Biochemist: The target is a bacterial HTH arsR-type domain-containing protein: MPEEIMLPKTPESYQERAKVMKAMAHPSRLMIVDALEQGEHCVCELTELVGYDISTVSKHLSVLRAAGIVEDQRRGKLVYYRLKVPCVLNFFHCVESVLRARG

The starting binder is an antibody Fv: VH: EVQLVESGGGLVQPGRSLRLSCTASGFTSSFTRLSWVRQAPGKGLEWVAEILIYKDITHTEYAESVKGRFTISRDDSKSIVYLQMNSLRTEDTALYYCTRERPPSPDSGEGTHRYIDVWGKGTTVTVSS VL: DIQMTQSPSSVSASVGDRVTITCRASQSISKSLNWYQQKPGKAPKLLIYAASNLQSGVPSRFSGSGSGTDFTLTISSLQPEDFASYFCQQSFTSTLTFGGGTKVEME

The predicted pose of the binder on its target:
């Protein structure tokens, strides 16, 4: 089969792509996405991993969820999060390569 | 320095109850995830239940094989975790380990990895007529 | 729950042999797989975390590899103290599922 068909390259398509990129454009949100590579985590666990309070981490998770990067599941008093689209981690590898190339 | 000591095992008839205790010492983290893992004679390891304690949040999970019969809980004033085992069956016969999952840390990438880093010596439960 | 299928269930080997143990997950678990060693009468101890990272104090003859669904533990040159049971364990979900174990025995 030929390579996959790209989404249309319209101004609207680029606005939607930018929303996804903006959702990850924060140090705490990058840390959260990276932590979720290790599997699902509850909000309290993510709070301990990033070192902020739970309300701040919950706001970051809401931003990521609204962009479609993460999804959640309530389990009793806890809410668990997981990556909805794991291929986003490939982007992190590219970012790391850019950082290494800058020296 | 971190130690887990199990107690409360014994010989019991099917249908009866037992309560296991796990006394924890050396913990310094506010995030605590403890589990019971059992091993039937000559068999593999089976995760049984966990308790996650973080500030005023307490969360419990159970393996399907024990759901509705076992309850994991803690003593509010002590570093003790209990496993209440009701309606015991012969297939519950096992060595029961208390275990701790490494608490999360905001440090480098090692803080994101989950594994059991502390095992107790275990306490034996035998369910037999 | 994620099912962990471990093979072989046992292996007979001699000192100096290369031993390979495999573990397969029923769905992708990324690199969230740990390996434990258990000697008779003892509690298990961690060998490898996150598929390939050696725990402190573990000899370099132990190595782990894999990602996704297929994982391997290798002992490059078996030593007398390595006769034991080995268990894989996924840490991708909160319910930490173990493989059935592999007993490494003296031939």
């Amino acid at each position: 089969m030929p390579e996959e068909i790209m989404l249309p390259k319209t101004p609207e398509s680029y606005q939607e792509r930018a929303k996804v990129m903006k959702a990850m454009a924060h140090p705490s949100r990058l840390m959260i996405v990276d932590a979720l590579e290790q599997g699902e985590h509850c909000v309290c666990e993510l709070t301990e991993l990033v070192g902020y309070d739970i309300s701040t981490v919950s706001k970051h998770l809401s931003v990521l969820r609204a962009a479609g990067i993460v999804e959640d599941q309530r389990r009793g008093k806890l809410v668990y999060y997981r990556l909805k689209v794991p291929c986003v981690l490939n982007f992190f590898h590219c970012v790391e390569s850019v950082l290494r190339a800058r020296g | 320095e971190v130690q887990l000591v199990e107690s409360g095992g014994g010989l019991v008839q099917p249908g009866r109850s037992l309560r296991l205790s796990c006394t924890a010492s050396g913990f310094t983290s506010s995030f605590t995830r403890l589990s019971w893992v059992r091993q039937a004679p000559g068999k593999g390891l089976e995760w049984v239940a966990e308790i996650l304690i973080y500030k005023d949040i307490t969360h419990t999970e159970y393996a399907e094989s024990v759901k509705g019969r076992f309850t994991i809980s803690r003593d509010d004033s002590k570093s003790i975790v209990y496993l209440q085992m009701n309606s015991l069956r012969t297939e519950d016969t096992a060595l029961y380990y208390c275990t701790r999952e490494r608490p999360p840390s905001p440090d480098s990438g090692e803080g994101t990895h989950r594994y059991i880093d502390v095992w107790g010596k275990g306490t034996t439960v035998t369910v037999s007529s | 729950d994620i099912q962990m299928t471990q093979s072989p269930s046992s292996v007979s080997a001699s000192v100096g042999d290369r031993v390979t143990i495999t573990c397969r997950a029923s769905q992708s678990i990324s690199k969230s797989l740990n390996w434990y060693q258990q000697k008779p009468g003892k509690a298990p101890k961690l060998l490898i975390y996150a598929a390939s990272n050696l725990q402190s104090g573990v000899p370099s003859r132990f190595s782990g590899s894999g990602s996704g669904t297929d994982f391997t533990l290798t002992i490059s040159s078996l030593q007398p103290e390595d006769f034991a049971s080995y268990f894989c364990q996924q840490s991708f979900t909160s319910t930490l599922t173990f493989g059935g174990g592999t007993k490494v025995e003296m031939e």

How does it sit?

Structural biologist: Every structure and outcome here is computed rather than measured. Numbering is sequential along each chain. HC and LC mark the binder's heavy and light chains, and unmarked residues are the target's.

The HC covers a helix, where HC Arg33 forms a salt bridge with Glu45 and HC Tyr54 hydrogen-bonds to Glu48. Its CDR-H2 loop also rests on strand residues Arg75 and Leu78, while CDR-H3 reaches Gln38, His41 and Leu49. The LC follows Glu37 through Glu40, making several hydrogen bonds to the target's backbone.

Biochemist: Would the LC S32H variant bind less well than the starting design, our first template?

Structural biologist: Yes, far less well, by prediction. LC Ser32 hydrogen-bonds to the Gln38 backbone, and with histidine no reliable pose emerges. A ring probably needs more room than this close approach allows.

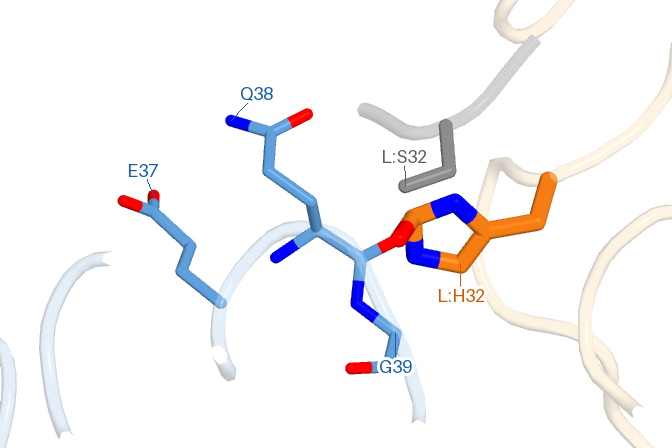
LC S32H near Glu37, Gln38 and Gly39, with the old side chain gray, the new one orange and target residues blue. Throughout, dashed lines are the polar contacts of just the one model drawn; the text follows the consensus of the predictions, so the two can differ.

Biochemist: With HC R33I and HC H59D, does the binder become less sticky?

Structural biologist: Yes, it is predicted to be much less sticky, and its placement is uncertain. Isoleucine cannot keep the salt bridge to Glu45. Aspartate replaces a histidine that lies against Arg75 and Leu78 and hydrogen-bonds to the Arg75 backbone. Either loss could be responsible.

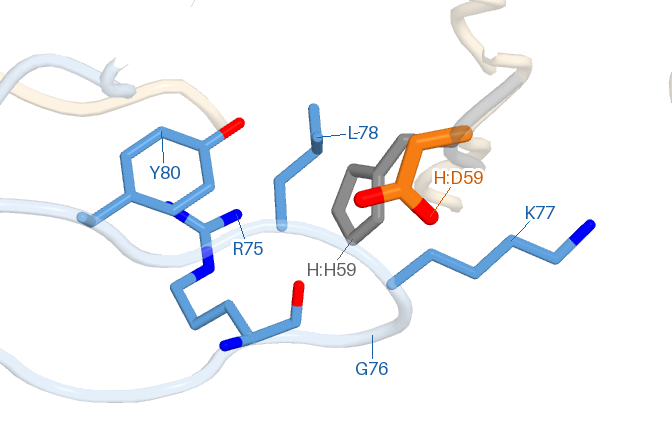
HC H59D beside Arg75, Leu78 and Tyr80.

Biochemist: Do LC S32F and LC A50V leave binding better or worse?

Structural biologist: Far worse in the prediction, with no dependable pose. Phenylalanine lacks the hydroxyl that bonds to the Gln38 backbone, and valine enlarges a residue already grazing Gln38. Crowding would fit both ring substitutions at LC position 32, though valine may contribute.

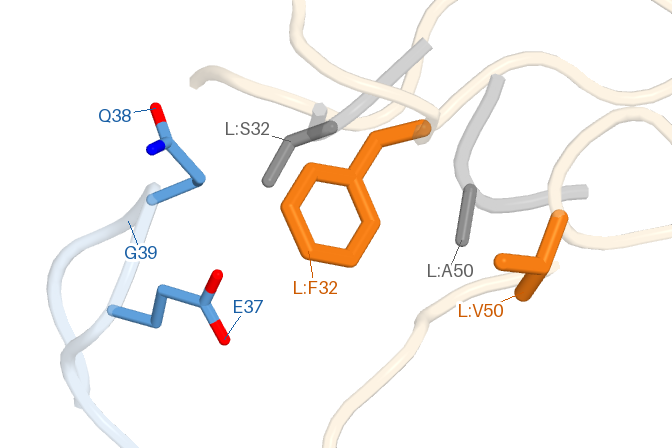
LC S32F and LC A50V near Glu37, Gln38 and Gly39.

Biochemist: With HC G109P and HC T112I, is binding increased, decreased or unchanged?

Structural biologist: Predicted binding is increased, and this becomes the template. HC Gly109 has no stable contact, whereas proline rests on Met31 and Asp34. HC Thr112 meets only Leu49, while isoleucine also reaches Ala35, Gln38, His41 and Glu45. HC Ile57 loses Leu78, but the broader nonpolar cover over the helices seems to outweigh that.

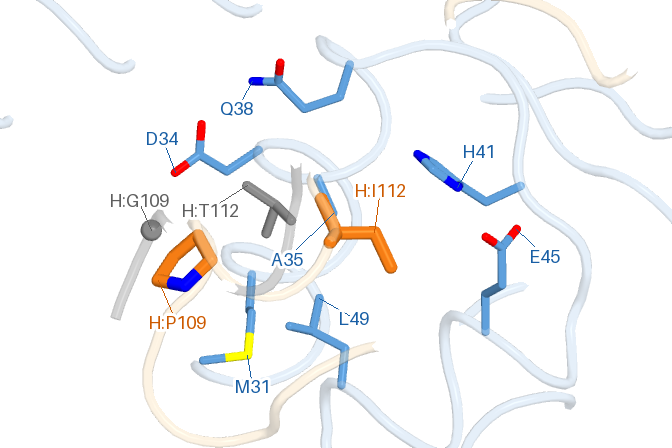
HC T112I and HC G109P among Met31, Asp34, Ala35, His41 and Leu49.

Biochemist: HC G111P would impair recognition. True?

Structural biologist: True, modelled recognition is impaired, so glycine stays. Proline presses on Leu49, which glycine only brushes, and HC Ile112 gains Leu46. However, the HC Arg114 salt bridge to Glu45 and the LC Ser30 hydrogen bond to Glu37 disappear, as does a close approach of like charges between HC Glu101 and Glu45. These mixed changes give no clear cause; perhaps the loop needs glycine's flexibility here.

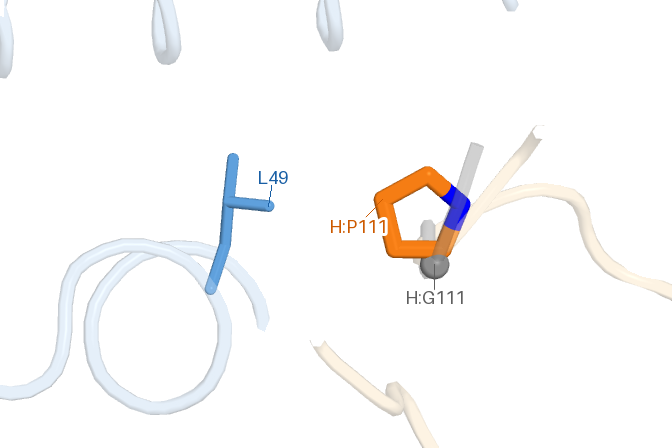
HC G111P beside Leu49.

Biochemist: How do LC N53T and LC S94T change affinity?

Structural biologist: They are expected to raise it, and both carry forward. LC position 53 has no lasting contact either way. LC Thr94 keeps serine's hydrogen bonds to Glu40 and Arg75 and its contact with Tyr80. HC Ile57 regains Leu78, and HC Glu101 no longer sits close to Glu45, but the HC Arg114 salt bridge and LC Ser30 hydrogen bond go here too. The contacts don't readily explain the gain.

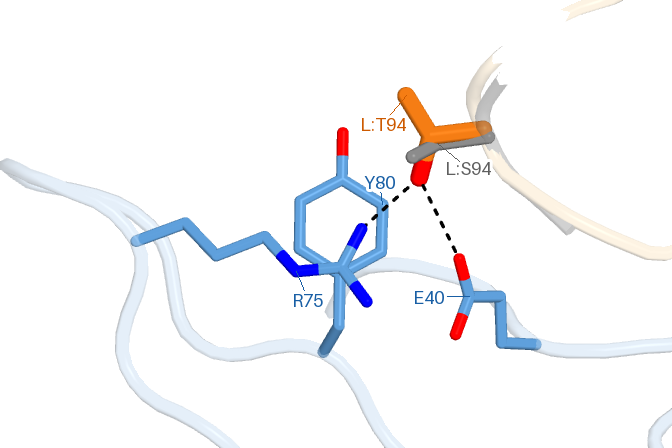
LC S94T with Glu40, Arg75 and Tyr80.

Biochemist: Would a variant with HC G111A and LC F92L bind less well than the template?

Structural biologist: Yes, predicted binding is far weaker, without a trustworthy pose. Alanine adds a methyl group where glycine skims Leu49, and leucine replaces a ring lying across Gln38 and Gly39. A strained loop, a lost flat surface, or both could account for it.

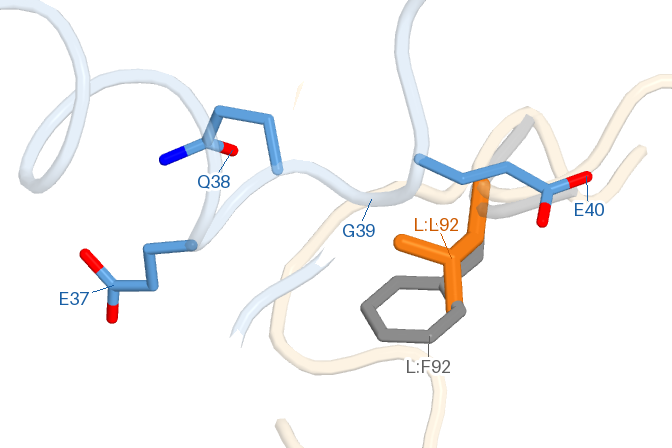
LC F92L laid onto the earlier design's pose, near Gln38, Gly39 and Glu40.

Biochemist: Do HC Y54F and HC P109G make the binder less sticky?

Structural biologist: Yes, far less sticky as computed, and it cannot be placed with confidence. Phenylalanine lacks the hydroxyl that tyrosine offers Glu48. Glycine removes the proline ring, which in this template covers Met31, Asp34 and Ala35. This pair cannot tell us what the hydroxyl alone is worth.

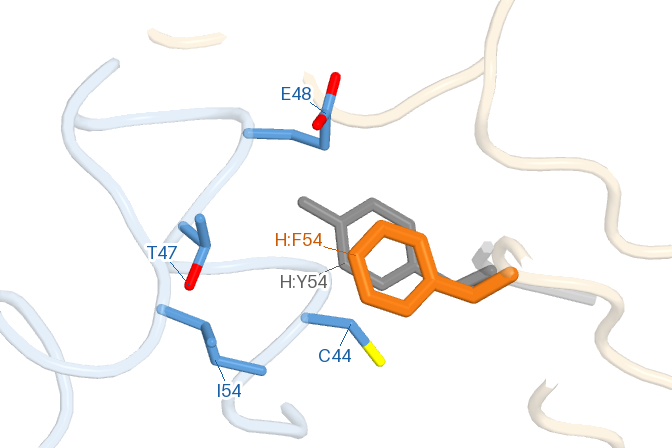
HC Y54F laid onto the earlier design's pose, near Cys44, Thr47 and Glu48.

Biochemist: Does HC D107G leave binding better or worse?

Structural biologist: Better, by prediction, and it joins the template. The aspartate has no consistent partner, and glycine only brushes Met31 and Leu49, while HC Arg33 loses a hydrogen bond to Tyr80. Contacts explain little here. Removing a negative charge near an acidic surface may help, as may a freer backbone.

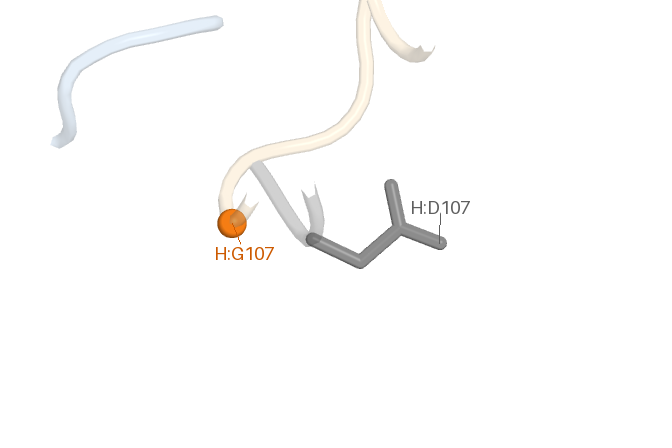
HC D107G, with no target residue close enough to be drawn.

Biochemist: How would you classify the effect of HC P109G with LC F92Y?

Structural biologist: Modelled binding is greatly decreased. Tyrosine keeps phenylalanine's contacts with Gln38 and Gly39 and its backbone hydrogen bond to Glu40. Glycine, however, trades proline's packing against Met31, Asp34 and Ala35 for a faint touch on Asp34. Both variants that remove this proline fare badly, which suggests it matters, though neither isolates it.

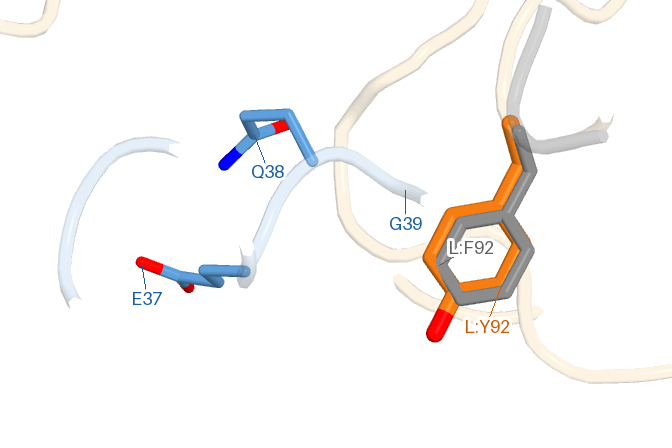
LC F92Y beside Glu37, Gln38 and Gly39.

Biochemist: HC S29R with HC R114G would impair recognition. Is that true?

Structural biologist: True, severely so in the prediction, which gives no convincing pose. HC Arg114 lies against His41, and glycine leaves no side chain to do that. HC Ser29 hardly reaches Glu48. An arginine there might attract the glutamate, but any such benefit fails to rescue the pair.

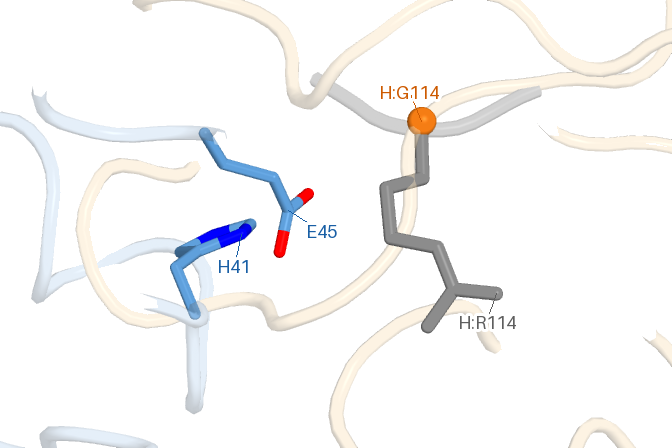
HC R114G laid onto the earlier design's pose, near His41 and Glu45.

Biochemist: What do LC S30G and LC F92L do to affinity?

Structural biologist: They are expected to lower it. Glycine gives up serine's contact with Glu37. Leucine keeps Gly39 and the backbone bond to Glu40 but loses Gln38, and LC Thr94 drops a hydrogen bond to Glu40. Together they seem to loosen the LC's hold where the target's helix turns into a loop.

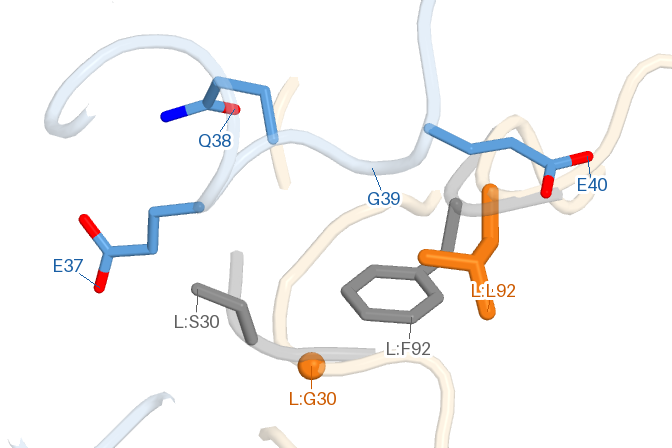
LC F92L and LC S30G along Glu37, Gln38, Gly39 and Glu40.

Biochemist: Would the HC Y54H variant bind less well?

Structural biologist: No, it is predicted to bind about as well, and the template keeps tyrosine. Histidine preserves the packing against Cys44 and Glu48 and the hydrogen bond to Glu48, and adds contact with Thr47. Either ring can donate a hydrogen bond, which plausibly makes them interchangeable.

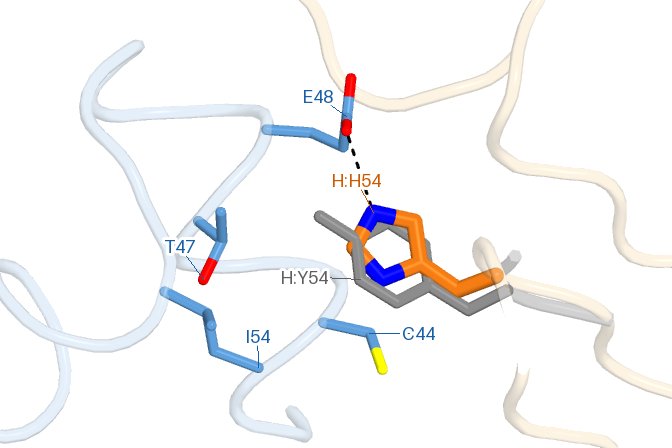
HC Y54H with Cys44, Thr47, Glu48 and Ile54.

Biochemist: With HC I112M and LC T95P, is the binder less sticky?

Structural biologist: No, it is modelled as stickier, and this becomes the template. Methionine keeps His41, Glu45, Leu46 and Leu49 while releasing Ala35 and Gln38. LC position 95 makes no stable contact before or after, though proline may stiffen its loop.

Elsewhere, HC Glu61 gains a salt bridge to Arg75, HC Gly107 a backbone hydrogen bond to Leu49, and HC Arg33 its bond to Tyr80. HC Phe31 loses Glu48, HC Leu52 loses Cys44, and LC Thr94 loses its bond to Arg75. The interface appears to resettle, and neither mutation can take sole credit.

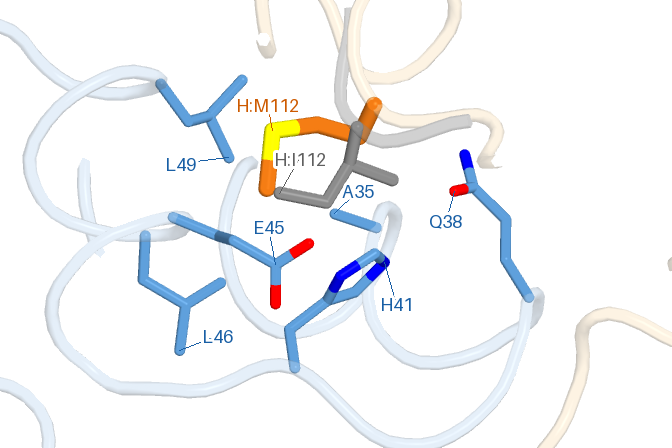
HC I112M among Ala35, Gln38, His41, Glu45, Leu46 and Leu49.

Biochemist: Is binding better or worse with HC R33Y and LC T93S?

Structural biologist: Far worse as computed, with the pose left uncertain. HC Arg33 engages Glu45 and Tyr80, and tyrosine cannot supply its charge. Serine keeps a hydroxyl but trims the threonine that touches and hydrogen-bonds to Glu40. I suspect the lost salt bridge, although the two effects aren't separated.

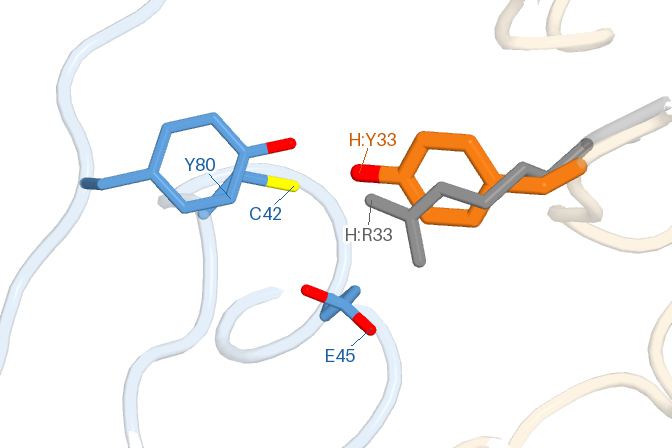
HC R33Y laid onto the earlier design's pose, near Cys42, Glu45 and Tyr80.

Biochemist: Take HC P106R with HC M112I. Is binding increased, decreased or unchanged?

Structural biologist: Essentially unchanged in the prediction, so the template stands. Arginine rests on Gly51, whereas proline skims Glu48 and Leu49. Isoleucine recovers Ala35 and Gln38 but loses Leu46. Hydrogen bonds to Gln38 shift from HC Pro109 and HC His113 to LC Ser30 and LC Lys31, and the exchanges appear to cancel.

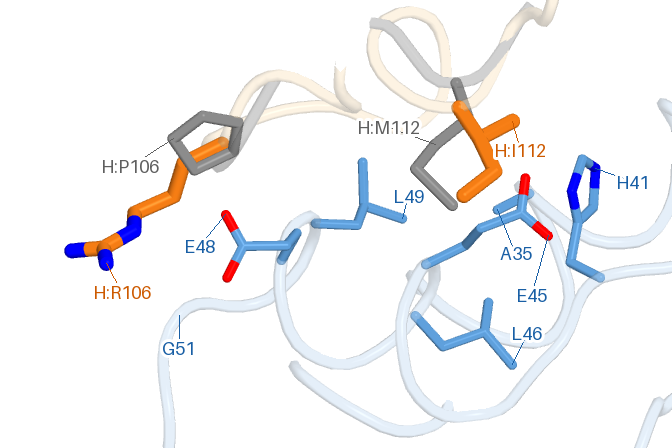
HC M112I and HC P106R near Ala35, His41, Leu49 and Gly51.

Biochemist: HC R33K would impair recognition. True?

Structural biologist: Not true; predicted recognition holds steady, and the template keeps arginine. Lysine retains the Glu45 salt bridge without the Tyr80 hydrogen bond, and HC Glu101 comes near the like-charged Glu45. Alongside the isoleucine and tyrosine variants, this suggests that positive charge is the main requirement.

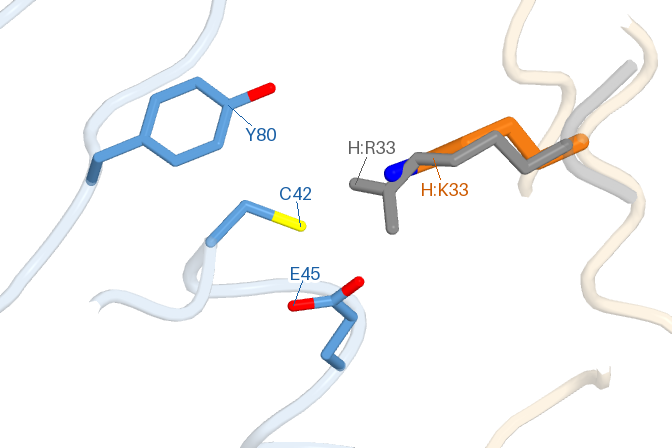
HC R33K with Cys42, Glu45 and Tyr80.

Biochemist: How do HC P106K and HC M112L change affinity?

Structural biologist: They are expected to leave it about the same, and neither is kept. Lysine reaches Gly51 in place of proline's light touch on Glu48 and Leu49. Leucine holds His41, Glu45 and Leu49 but misses Leu46. That patch seems to accept several sizeable aliphatic side chains.

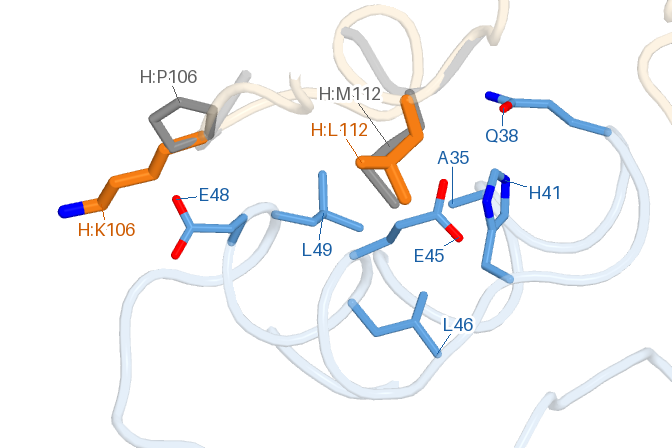
HC M112L and HC P106K near His41, Glu45, Glu48 and Leu49.

Biochemist: Which design comes out best overall?

Structural biologist: The one carrying HC D107G, HC G109P, HC T112M, LC N53T, LC S94T and LC T95P. It is predicted to bind far better than the start, with a confidently modelled interface: VH: EVQLVESGGGLVQPGRSLRLSCTASGFTSSFTRLSWVRQAPGKGLEWVAEILIYKDITHTEYAESVKGRFTISRDDSKSIVYLQMNSLRTEDTALYYCTRERPPSPGSPEGMHRYIDVWGKGTTVTVSS VL: DIQMTQSPSSVSASVGDRVTITCRASQSISKSLNWYQQKPGKAPKLLIYAASTLQSGVPSRFSGSGSGTDFTLTISSLQPEDFASYFCQQSFTTPLTFGGGTKVEME

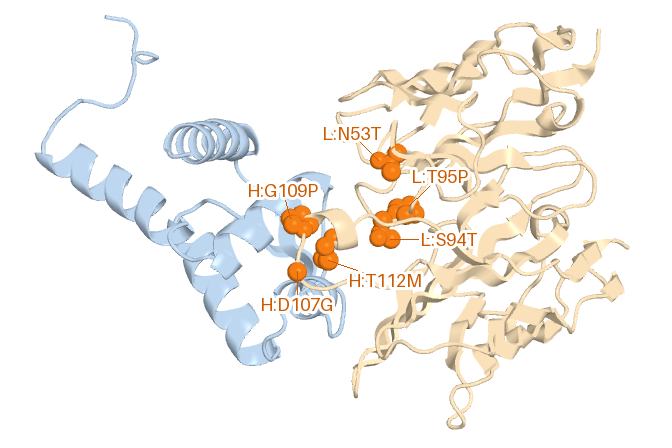
The whole final complex, with the target pale blue, the binder pale orange and side chains that differ from the start as orange spheres.

Biochemist: So what does this target want from a binder?

Structural biologist: The predictions favor a positive charge at HC 33, arginine or lysine, facing Glu45, and a hydrogen-bonding ring at HC 54, tyrosine or histidine, facing Glu48. Over the helices, they favor proline at HC 109 and methionine, isoleucine or leucine at HC 112, with glycines at HC 107 and HC 111. Along Glu37 to Glu40, they favor a small serine at LC 32, phenylalanine at LC 92, and hydroxyl side chains at LC 30, LC 93 and LC 94.

They disfavor rings at LC 32, uncharged residues at HC 33, aspartate at HC 107, glycine at HC 109 and proline at HC 111. HC His59 against the strands and HC Arg114 against His41 also look worth keeping. Many of these preferences rest on paired mutations, so they are firmest where a single change tests them.